Student: What surface of the target does this binder cover?

Tutor: The target is a DUF4252 domain-containing protein from Segatella salivae. The 67-residue minibinder lays its second and third helices across a largely hydrophobic patch formed by strands, a neighbouring helix and the target's C-terminus. All structures and outcomes here are computed, not measured.

Student: These are the starting sequences.

Target: MKRWLMLALVAFTCSVMFAQNNTDELISQYSKDKHVQYLRVPQFLLKAALTKLKSADAIELAQQVKGVRVLMLDNCGRHKRNSFRKDVNNLLTKGYQEFAKLKDADNDILVLAKGDEKLITEIGVLMTGEKGCKFAQITGEMNPKDISAMVETVMDM

Binder: NKKEKIEKAKKLIDNLIENGLSGPGAVKEMNKLIDELEEIIEEDEDDDELAEIAAKLFRLIITYLFA

Backbone model:
């Protein structure tokens, strides 16, 4: 019994190590391009801004988020933007789940989530269309039921 | 020293607003301001003026992202 548990734990650990392609790596890769803009929104900024709203719901959402990181590829060529879209979609085979796919008149929006039905640790939001190409990473310890509200907050950023 | 850093941050934010958010260096300056404010917060967490500056910077970032 104990040997079986130890072997299962080792196998699980190895799988996690090999499945560590994630949004951090994607951001690190693309932020090196001089035409890609990168902006970091740490938690203290989120808390400061949301405290001014004096909404219990907004404050509770802010406590679940540890940070937001945004890539803007609007100034990149079509090839770079297409490569980025492909790389984001490839995350669906690497431990991310599609939470939503939305279309409006000008934009396609893809929402990815990493975690389980109890806890989400990463949310990725890809917006593409006539406004160009933007990707937001939301990190934290987030309740899956709040993902829609968090995505709306980031998109209004 | 802290008051001097806060006044510097206020002036940088005002310059960003005055000179426009569409400049090629706006994101770089915003990231620099974020780093500077983070450092000040580590030294003194309870400052109402600092919280006000942080909220103003956040609104500036939102304006830039969706402009």
């Amino acid at each position: 019994m104990k040997r079986w548990l130890m072997l299962a734990l080792v196998a699980f650990t190895c799988s996690v190590m090999f499945a560590q392609n994630n949004t951090d790596e994607l951001i690190s890769q693309y932020s090196k391009d001089k035409h890609v803009q990168y902006l970091r929104v740490p938690q203290f900024l989120l808390k400061a801004a949301l405290t001014k709203l004096k909404s219990a719901d907004a404050i509770e959402l802010a406590q679940q988020v540890k940070g937001v990181r945004v890539l803007m590829l609007d100034n990149c060529g079509r090839h770079k933007r297409n490569s980025f879209r492909k790389d984001v979609n490839n995350l669906l085979t690497k431990g991310y789940q599609e939470f939503a796919k939305l279309k409006d008149a000008d934009n396609d929006i893809l929402v990815l989530a990493k975690g389980d039905e109890k806890l989400i640790t990463e949310i990725g939001v890809l917006m593409t269309g006539e406004k160009g190409c933007k990707f937001a990473q939301i990190t934290g310890e987030m309740n899956p039921k709040d993902i829609s509200a968090m995505v709306e907050t980031v998109m209004d950023m | 020293n802290k008051k001097e850093k806060i006044e510097k941050a206020k002036k940088l934010i005002d310059n960003l607003i005055e000179n426009g958010l569409s400049g090629p260096g706006a994101v770089k300056e915003m990231n620099k301001l974020i780093d500077e404010l983070e450092e000040i917060i580590e030294e003194d967490e309870d400052d109402d003026e600092l919280a006000e500056i942080a909220a103003k910077l956040f609104r500036l970032i939102i304006t830039y992202l969706f402009a």

Taking the best design so far as the reference, what does isoleucine in place of the binder's Leu65 do?

Tutor: The predicted effect is positive, and this mutant becomes the reference. On helix 3, isoleucine keeps the contacts with target Leu39, Val70 and Met72 and trades Met157 for Lys134. Its branching nearer the backbone may fit these strands better.

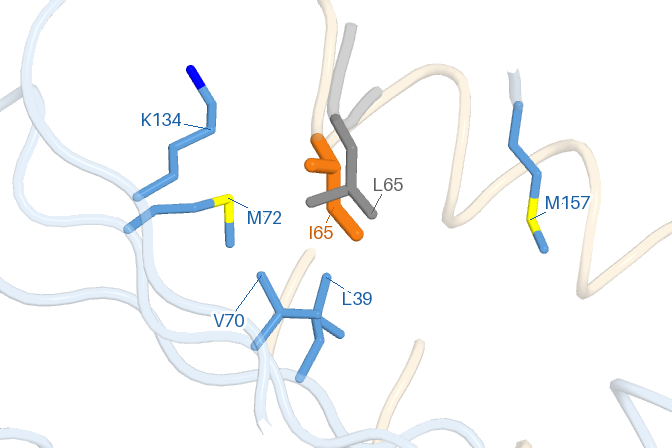
Isoleucine (orange) in place of Leu65 (gray), with target Leu39, Val70, Met72, Lys134 and Met157 (blue). Only one of the repeated predictions is pictured each time, with dashes for its possible hydrogen bonds; the description keeps to bonds found in a majority of the models.

Student: What about threonine in place of Ile34 and tryptophan in place of Phe66?

Tutor: This mutant is predicted to bind far better and becomes the reference. Phenylalanine rests against target Met157, whereas tryptophan reaches Met127 and Met155 and hydrogen-bonds to the Met157 backbone, plausibly through its ring NH. On helix 2, the smaller threonine keeps target Pro42 but gives up Arg40 and Leu45. Neither replacement can be credited alone.

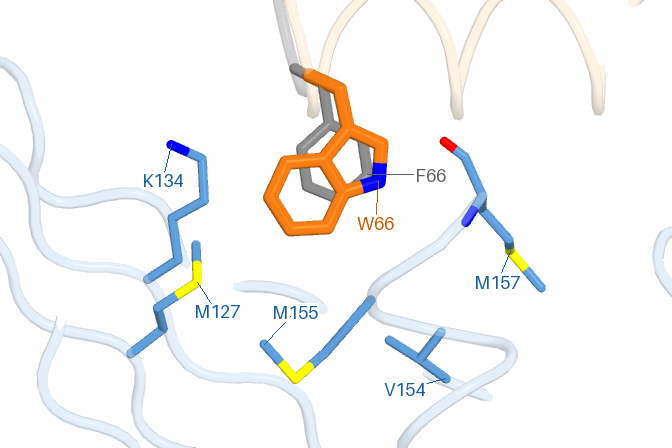
Tryptophan in place of Phe66, with target Met127, Met155 and Met157.

Student: And alanine in place of Val27, proline in place of Asp48 and serine in place of Ala54?

Tutor: They come out ahead in the prediction and join the reference. Alanine keeps target Leu39 but loses Gln37, serine preserves the contact with target Phe44, and position 48 has no steady partner either way. Binder Thr34 also gains target Leu45, but the contacts don't clearly explain the improvement.

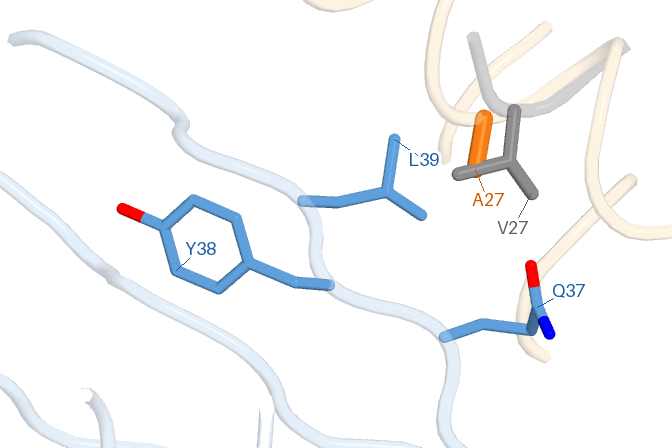
Alanine in place of Val27, with target Gln37, Tyr38 and Leu39.

Student: How about valine in place of Ala27, tyrosine in place of Glu38 and isoleucine in place of Tyr64?

Tutor: This is expected to be a far weaker binder. Valine regains target Gln37, but position 38 loses its salt bridge to target Arg40. Position 64 loses its hydrogen bond to target Gln37 and only grazes Leu39 and Met72. Either site could be responsible.

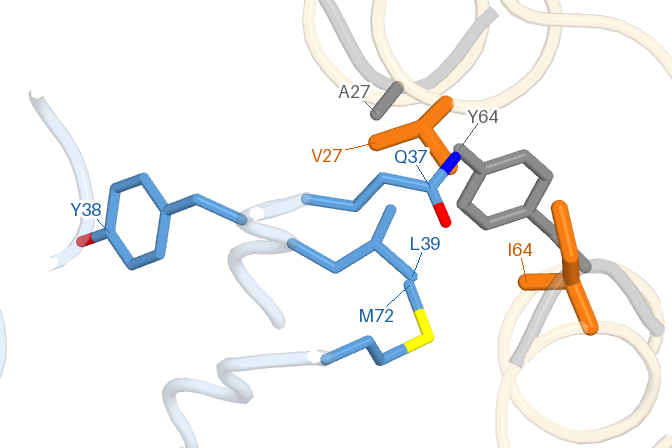
Valine in place of Ala27 and isoleucine in place of Tyr64, with target Gln37, Leu39 and Met72.

Student: Lysine in place of Pro24, with aspartate in place of Glu52?

Tutor: Predicted binding hardly changes, so the reference stays. Proline only skims target Gln37, while lysine meets target Lys34 and hydrogen-bonds to the backbone of Ser31, Asp33 and Val36. Aspartate loses the salt bridge to target Lys52.

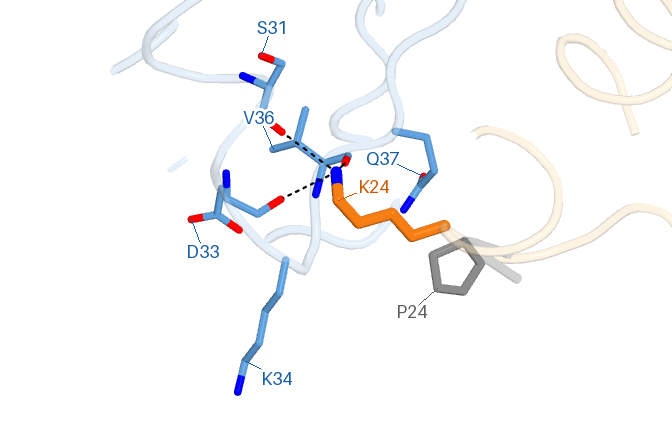
Lysine in place of Pro24, with target Ser31, Asp33, Lys34 and Val36.

Student: What does lysine in place of Pro24 do alone?

Tutor: It comes out level in the prediction. The same backbone bonds form, while binder Tyr64 loses its hydrogen bond to target Gln37. Perhaps the new bonds merely replace bonds to water.

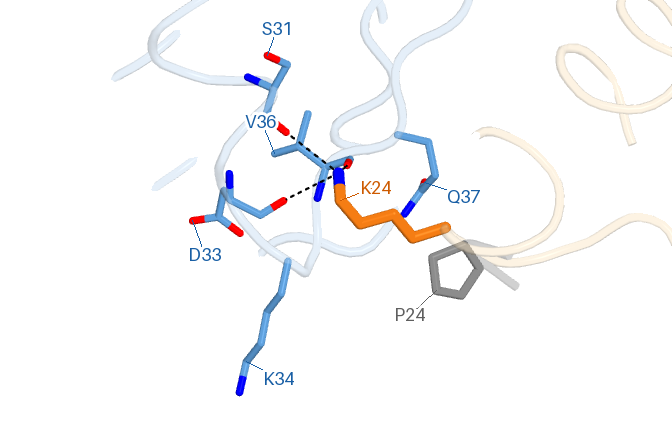
Lysine in place of Pro24, with target Ser31, Asp33, Val36 and Gln37.

Student: And aspartate in place of Glu52 alone?

Tutor: The predicted effect is neutral. Here the shorter acid keeps the bridge to target Lys52. Similar outcomes with and without that bridge suggest it contributes little.

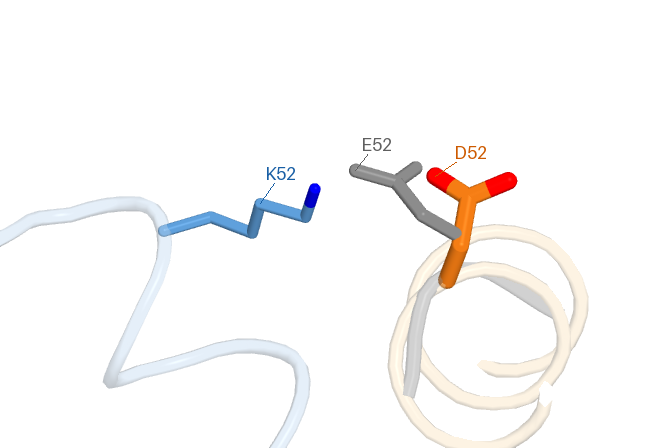
Aspartate in place of Glu52, with target Lys52.

Student: What about lysine in place of Met30, methionine in place of Ala51 and leucine in place of Ile61?

Tutor: The mutant falls far behind in the prediction. Lysine still meets target Leu39, and methionine firms up a contact with target Ala48. But where Ile61 sits snugly on target Leu39 and Val41, leucine only brushes the surface. Looser central packing, or a charge beside that hydrophobic patch, could explain the drop.

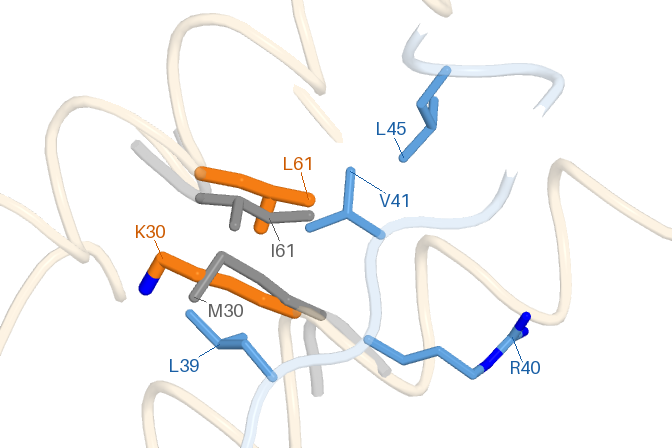
Leucine in place of Ile61 and lysine in place of Met30, with target Leu39 and Val41.

Student: Leucine in place of Asp35, arginine in place of Glu52 and histidine in place of Ala55?

Tutor: It is predicted to bind about equally well. Positions 35 and 52 lose their salt bridges to target Arg40 and Lys52, while histidine keeps target Lys52 and swaps Ala48 for Ala49. Those bridges seem dispensable, unless histidine compensates.

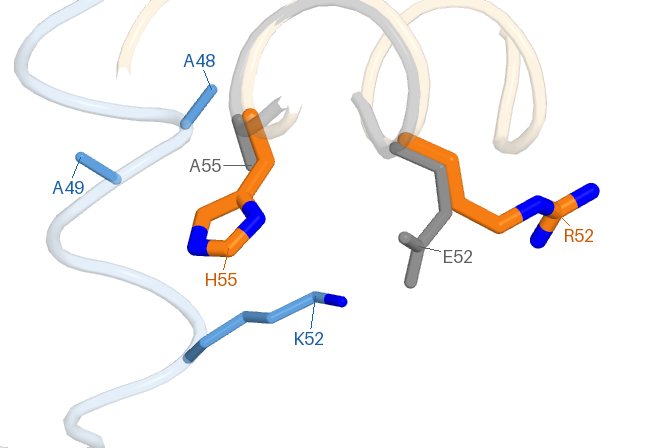
Histidine in place of Ala55 and arginine in place of Glu52, with target Ala48, Ala49 and Lys52.

Student: How do lysine in place of Ile62 and arginine in place of Tyr64 fare?

Tutor: The prediction shows little change. Lysine retains target Met157, and arginine retains target Leu39 while losing Gln37 and Met72. Their long carbon stems may stand in for hydrophobic side chains.

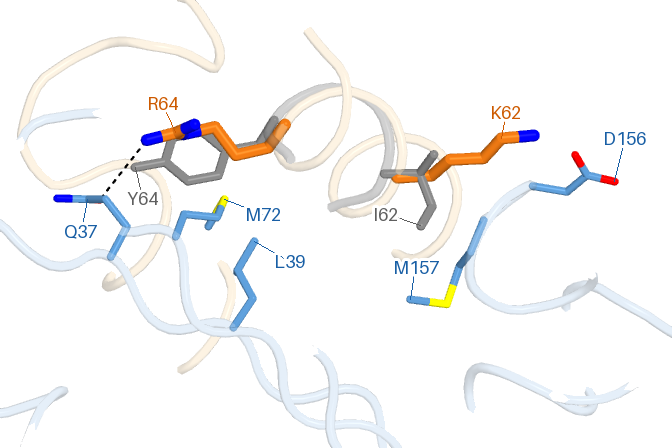
Arginine in place of Tyr64 and lysine in place of Ile62, with target Gln37, Leu39 and Met157.

Student: And tyrosine in place of Asn31, proline in place of Ala55 and histidine in place of Ile61?

Tutor: The predicted effect is strongly negative. The binder cannot be placed reliably, so its new contacts are unknown. Possibly tyrosine forfeits asparagine's hydrogen bonds to the target backbone at Tyr38 and Arg40, proline disrupts helix 3, or histidine is too polar for target Leu39 and Val41.

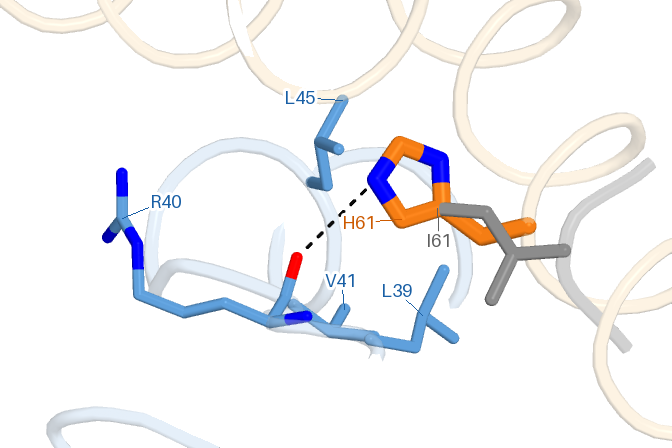
Histidine in place of Ile61, with target Leu39, Arg40, Val41 and Leu45.

Student: What about leucine in place of both Ile41 and Tyr64?

Tutor: That draws level in the prediction. Position 41 still touches target Phe44, and position 64 keeps only target Leu39. Tyrosine's hydrogen bond again looks optional.

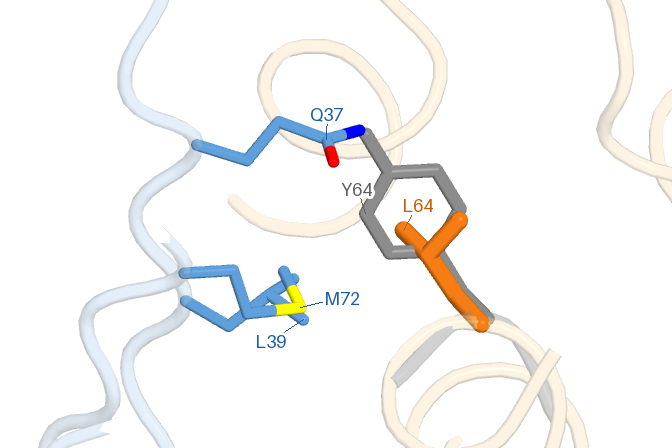
Leucine in place of Tyr64, with target Gln37, Leu39 and Met72.

Student: Phenylalanine in place of Ile41, leucine in place of Ile65 and histidine in place of Trp66?

Tutor: Expected binding is much the same. Phenylalanine keeps target Phe44, and leucine trades target Lys134 for Met72. Histidine loses target Met127 and Lys134 but preserves the Met157 backbone bond, which may be why it is tolerated. Isoleucine's earlier advantage at 65 doesn't show in this combination.

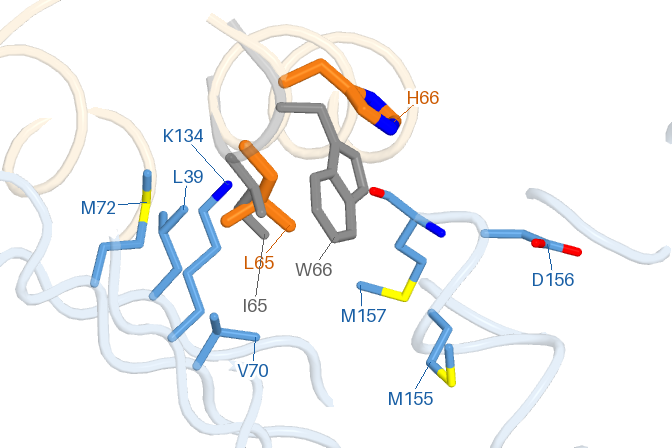
Leucine in place of Ile65 and histidine in place of Trp66, with target Met72, Lys134 and Met157.

Student: How about isoleucine in place of Leu37, arginine in place of Glu52 and lysine in place of Ser54?

Tutor: This mutant is predicted to bind worse. Isoleucine keeps target Phe44, arginine drops the bridge to target Lys52, and lysine extends from target Phe44 onto Leu45 and Ala48. Since that arginine is tolerated in another mutant, crowding at 54 or altered shape at 37 seems the likelier cause.

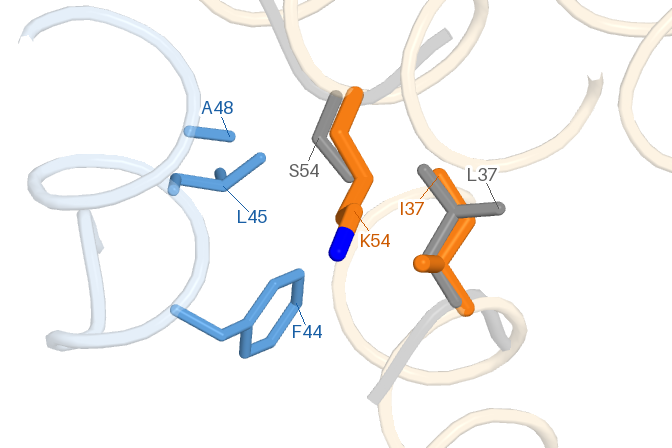
Lysine in place of Ser54 and isoleucine in place of Leu37, with target Phe44, Leu45 and Ala48.

Student: Glutamine in place of Asp35 and methionine in place of Phe58?

Tutor: The predicted effect is negligible. Glutamine gives up the bridge to target Arg40. Methionine loses target Met157 but still covers Val41, Leu45 and Ala49, so an aromatic ring seems unnecessary there.

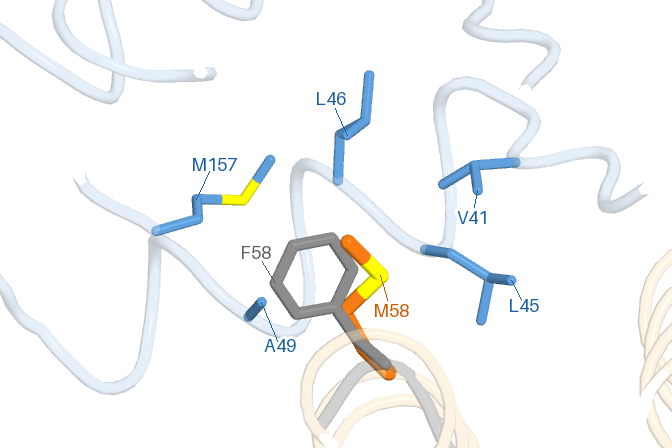
Methionine in place of Phe58, with target Val41, Leu45, Ala49 and Met157.

Student: And histidine in place of Leu57?

Tutor: It is neither ahead nor behind in the prediction. Both side chains lie against target Leu45, and small contact shifts elsewhere apparently cost little.

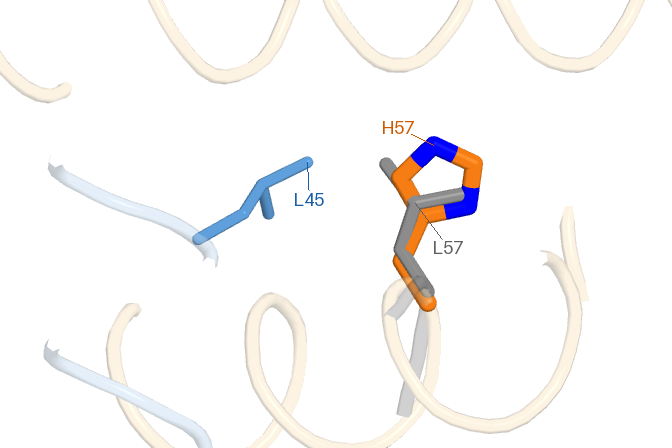
Histidine in place of Leu57, with target Leu45.

Student: What about isoleucine in place of Thr34, alanine in place of Arg59 and methionine in place of Trp66?

Tutor: A much weaker binder is expected. Isoleucine exchanges target Phe44 for Arg40, and alanine removes a faint contact with target Lys52. Methionine touches target Met157 but loses the backbone bond, along with Met127 and Lys134. Undoing both replacements behind the earlier large gain probably explains this, though their shares remain unknown.

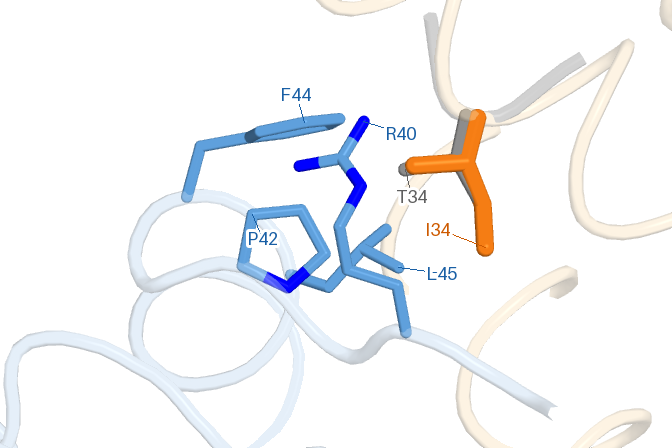
Isoleucine in place of Thr34, with target Arg40, Pro42, Phe44 and Leu45.

Student: Leucine in place of Ile41 and tyrosine in place of Arg59?

Tutor: Predicted binding stays about the same. Leucine maintains the contact with target Phe44. Tyrosine finds no steady partner, but arginine scarcely reaches target Lys52 anyway.

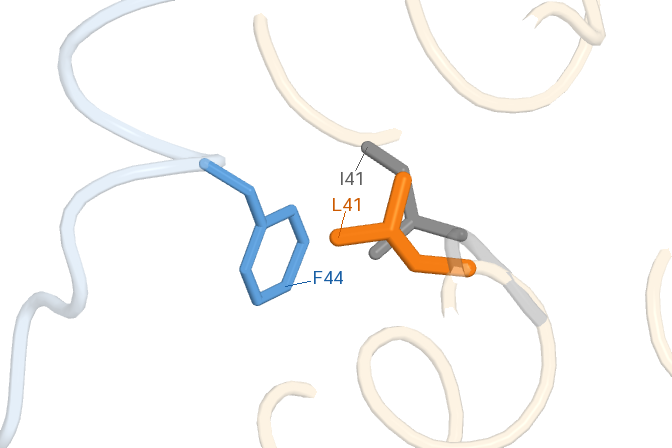
Leucine in place of Ile41, with target Phe44.

Student: Which design is best overall?

Tutor: The reference carrying Ala27, Thr34, Pro48, Ser54, Ile65 and Trp66. It is predicted to bind far better than the start, with a confidently modelled interface.

Its sequence: NKKEKIEKAKKLIDNLIENGLSGPGAAKEMNKLTDELEEIIEEDEDDPELAEISAKLFRLIITYIWA

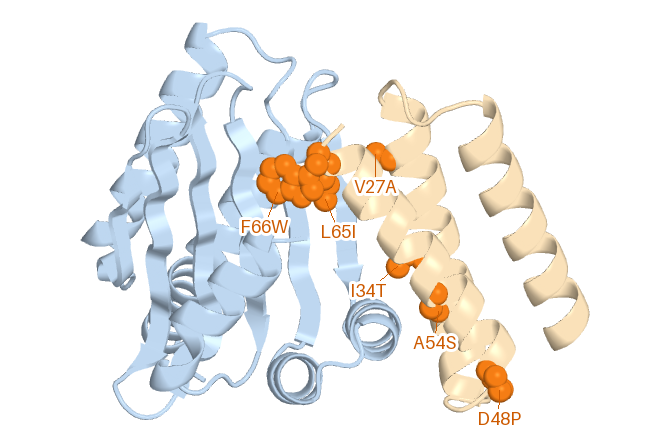
The final complex, with the target pale blue, the binder pale orange and changed side chains as orange spheres.

Student: So what does this target want from a binder?

Tutor: The predictions favor close hydrophobic packing on the target's strands, with isoleucine at binder position 65, the only gain isolated, and probably at 61. They favor small threonine at 34 together with tryptophan at 66, whose ring can both pack and donate a hydrogen bond at the target's C-terminus.

Binder Met30, Asn31 and Glu38 look worth keeping, for packing, backbone bonding and pairing with target Arg40 respectively, though that evidence comes from combined replacements. Hydrophobic side chains at binder positions 37, 41 and 58 cover the target's helix, while 24, 35, 52, 57 and 62 tolerate change.

The predictions suggest avoiding charge at 30, bulk at 54, proline in the middle of helix 3, and polar or loosely fitting side chains at 61. Extra hydrogen bonds at the rim bring no predicted gain here.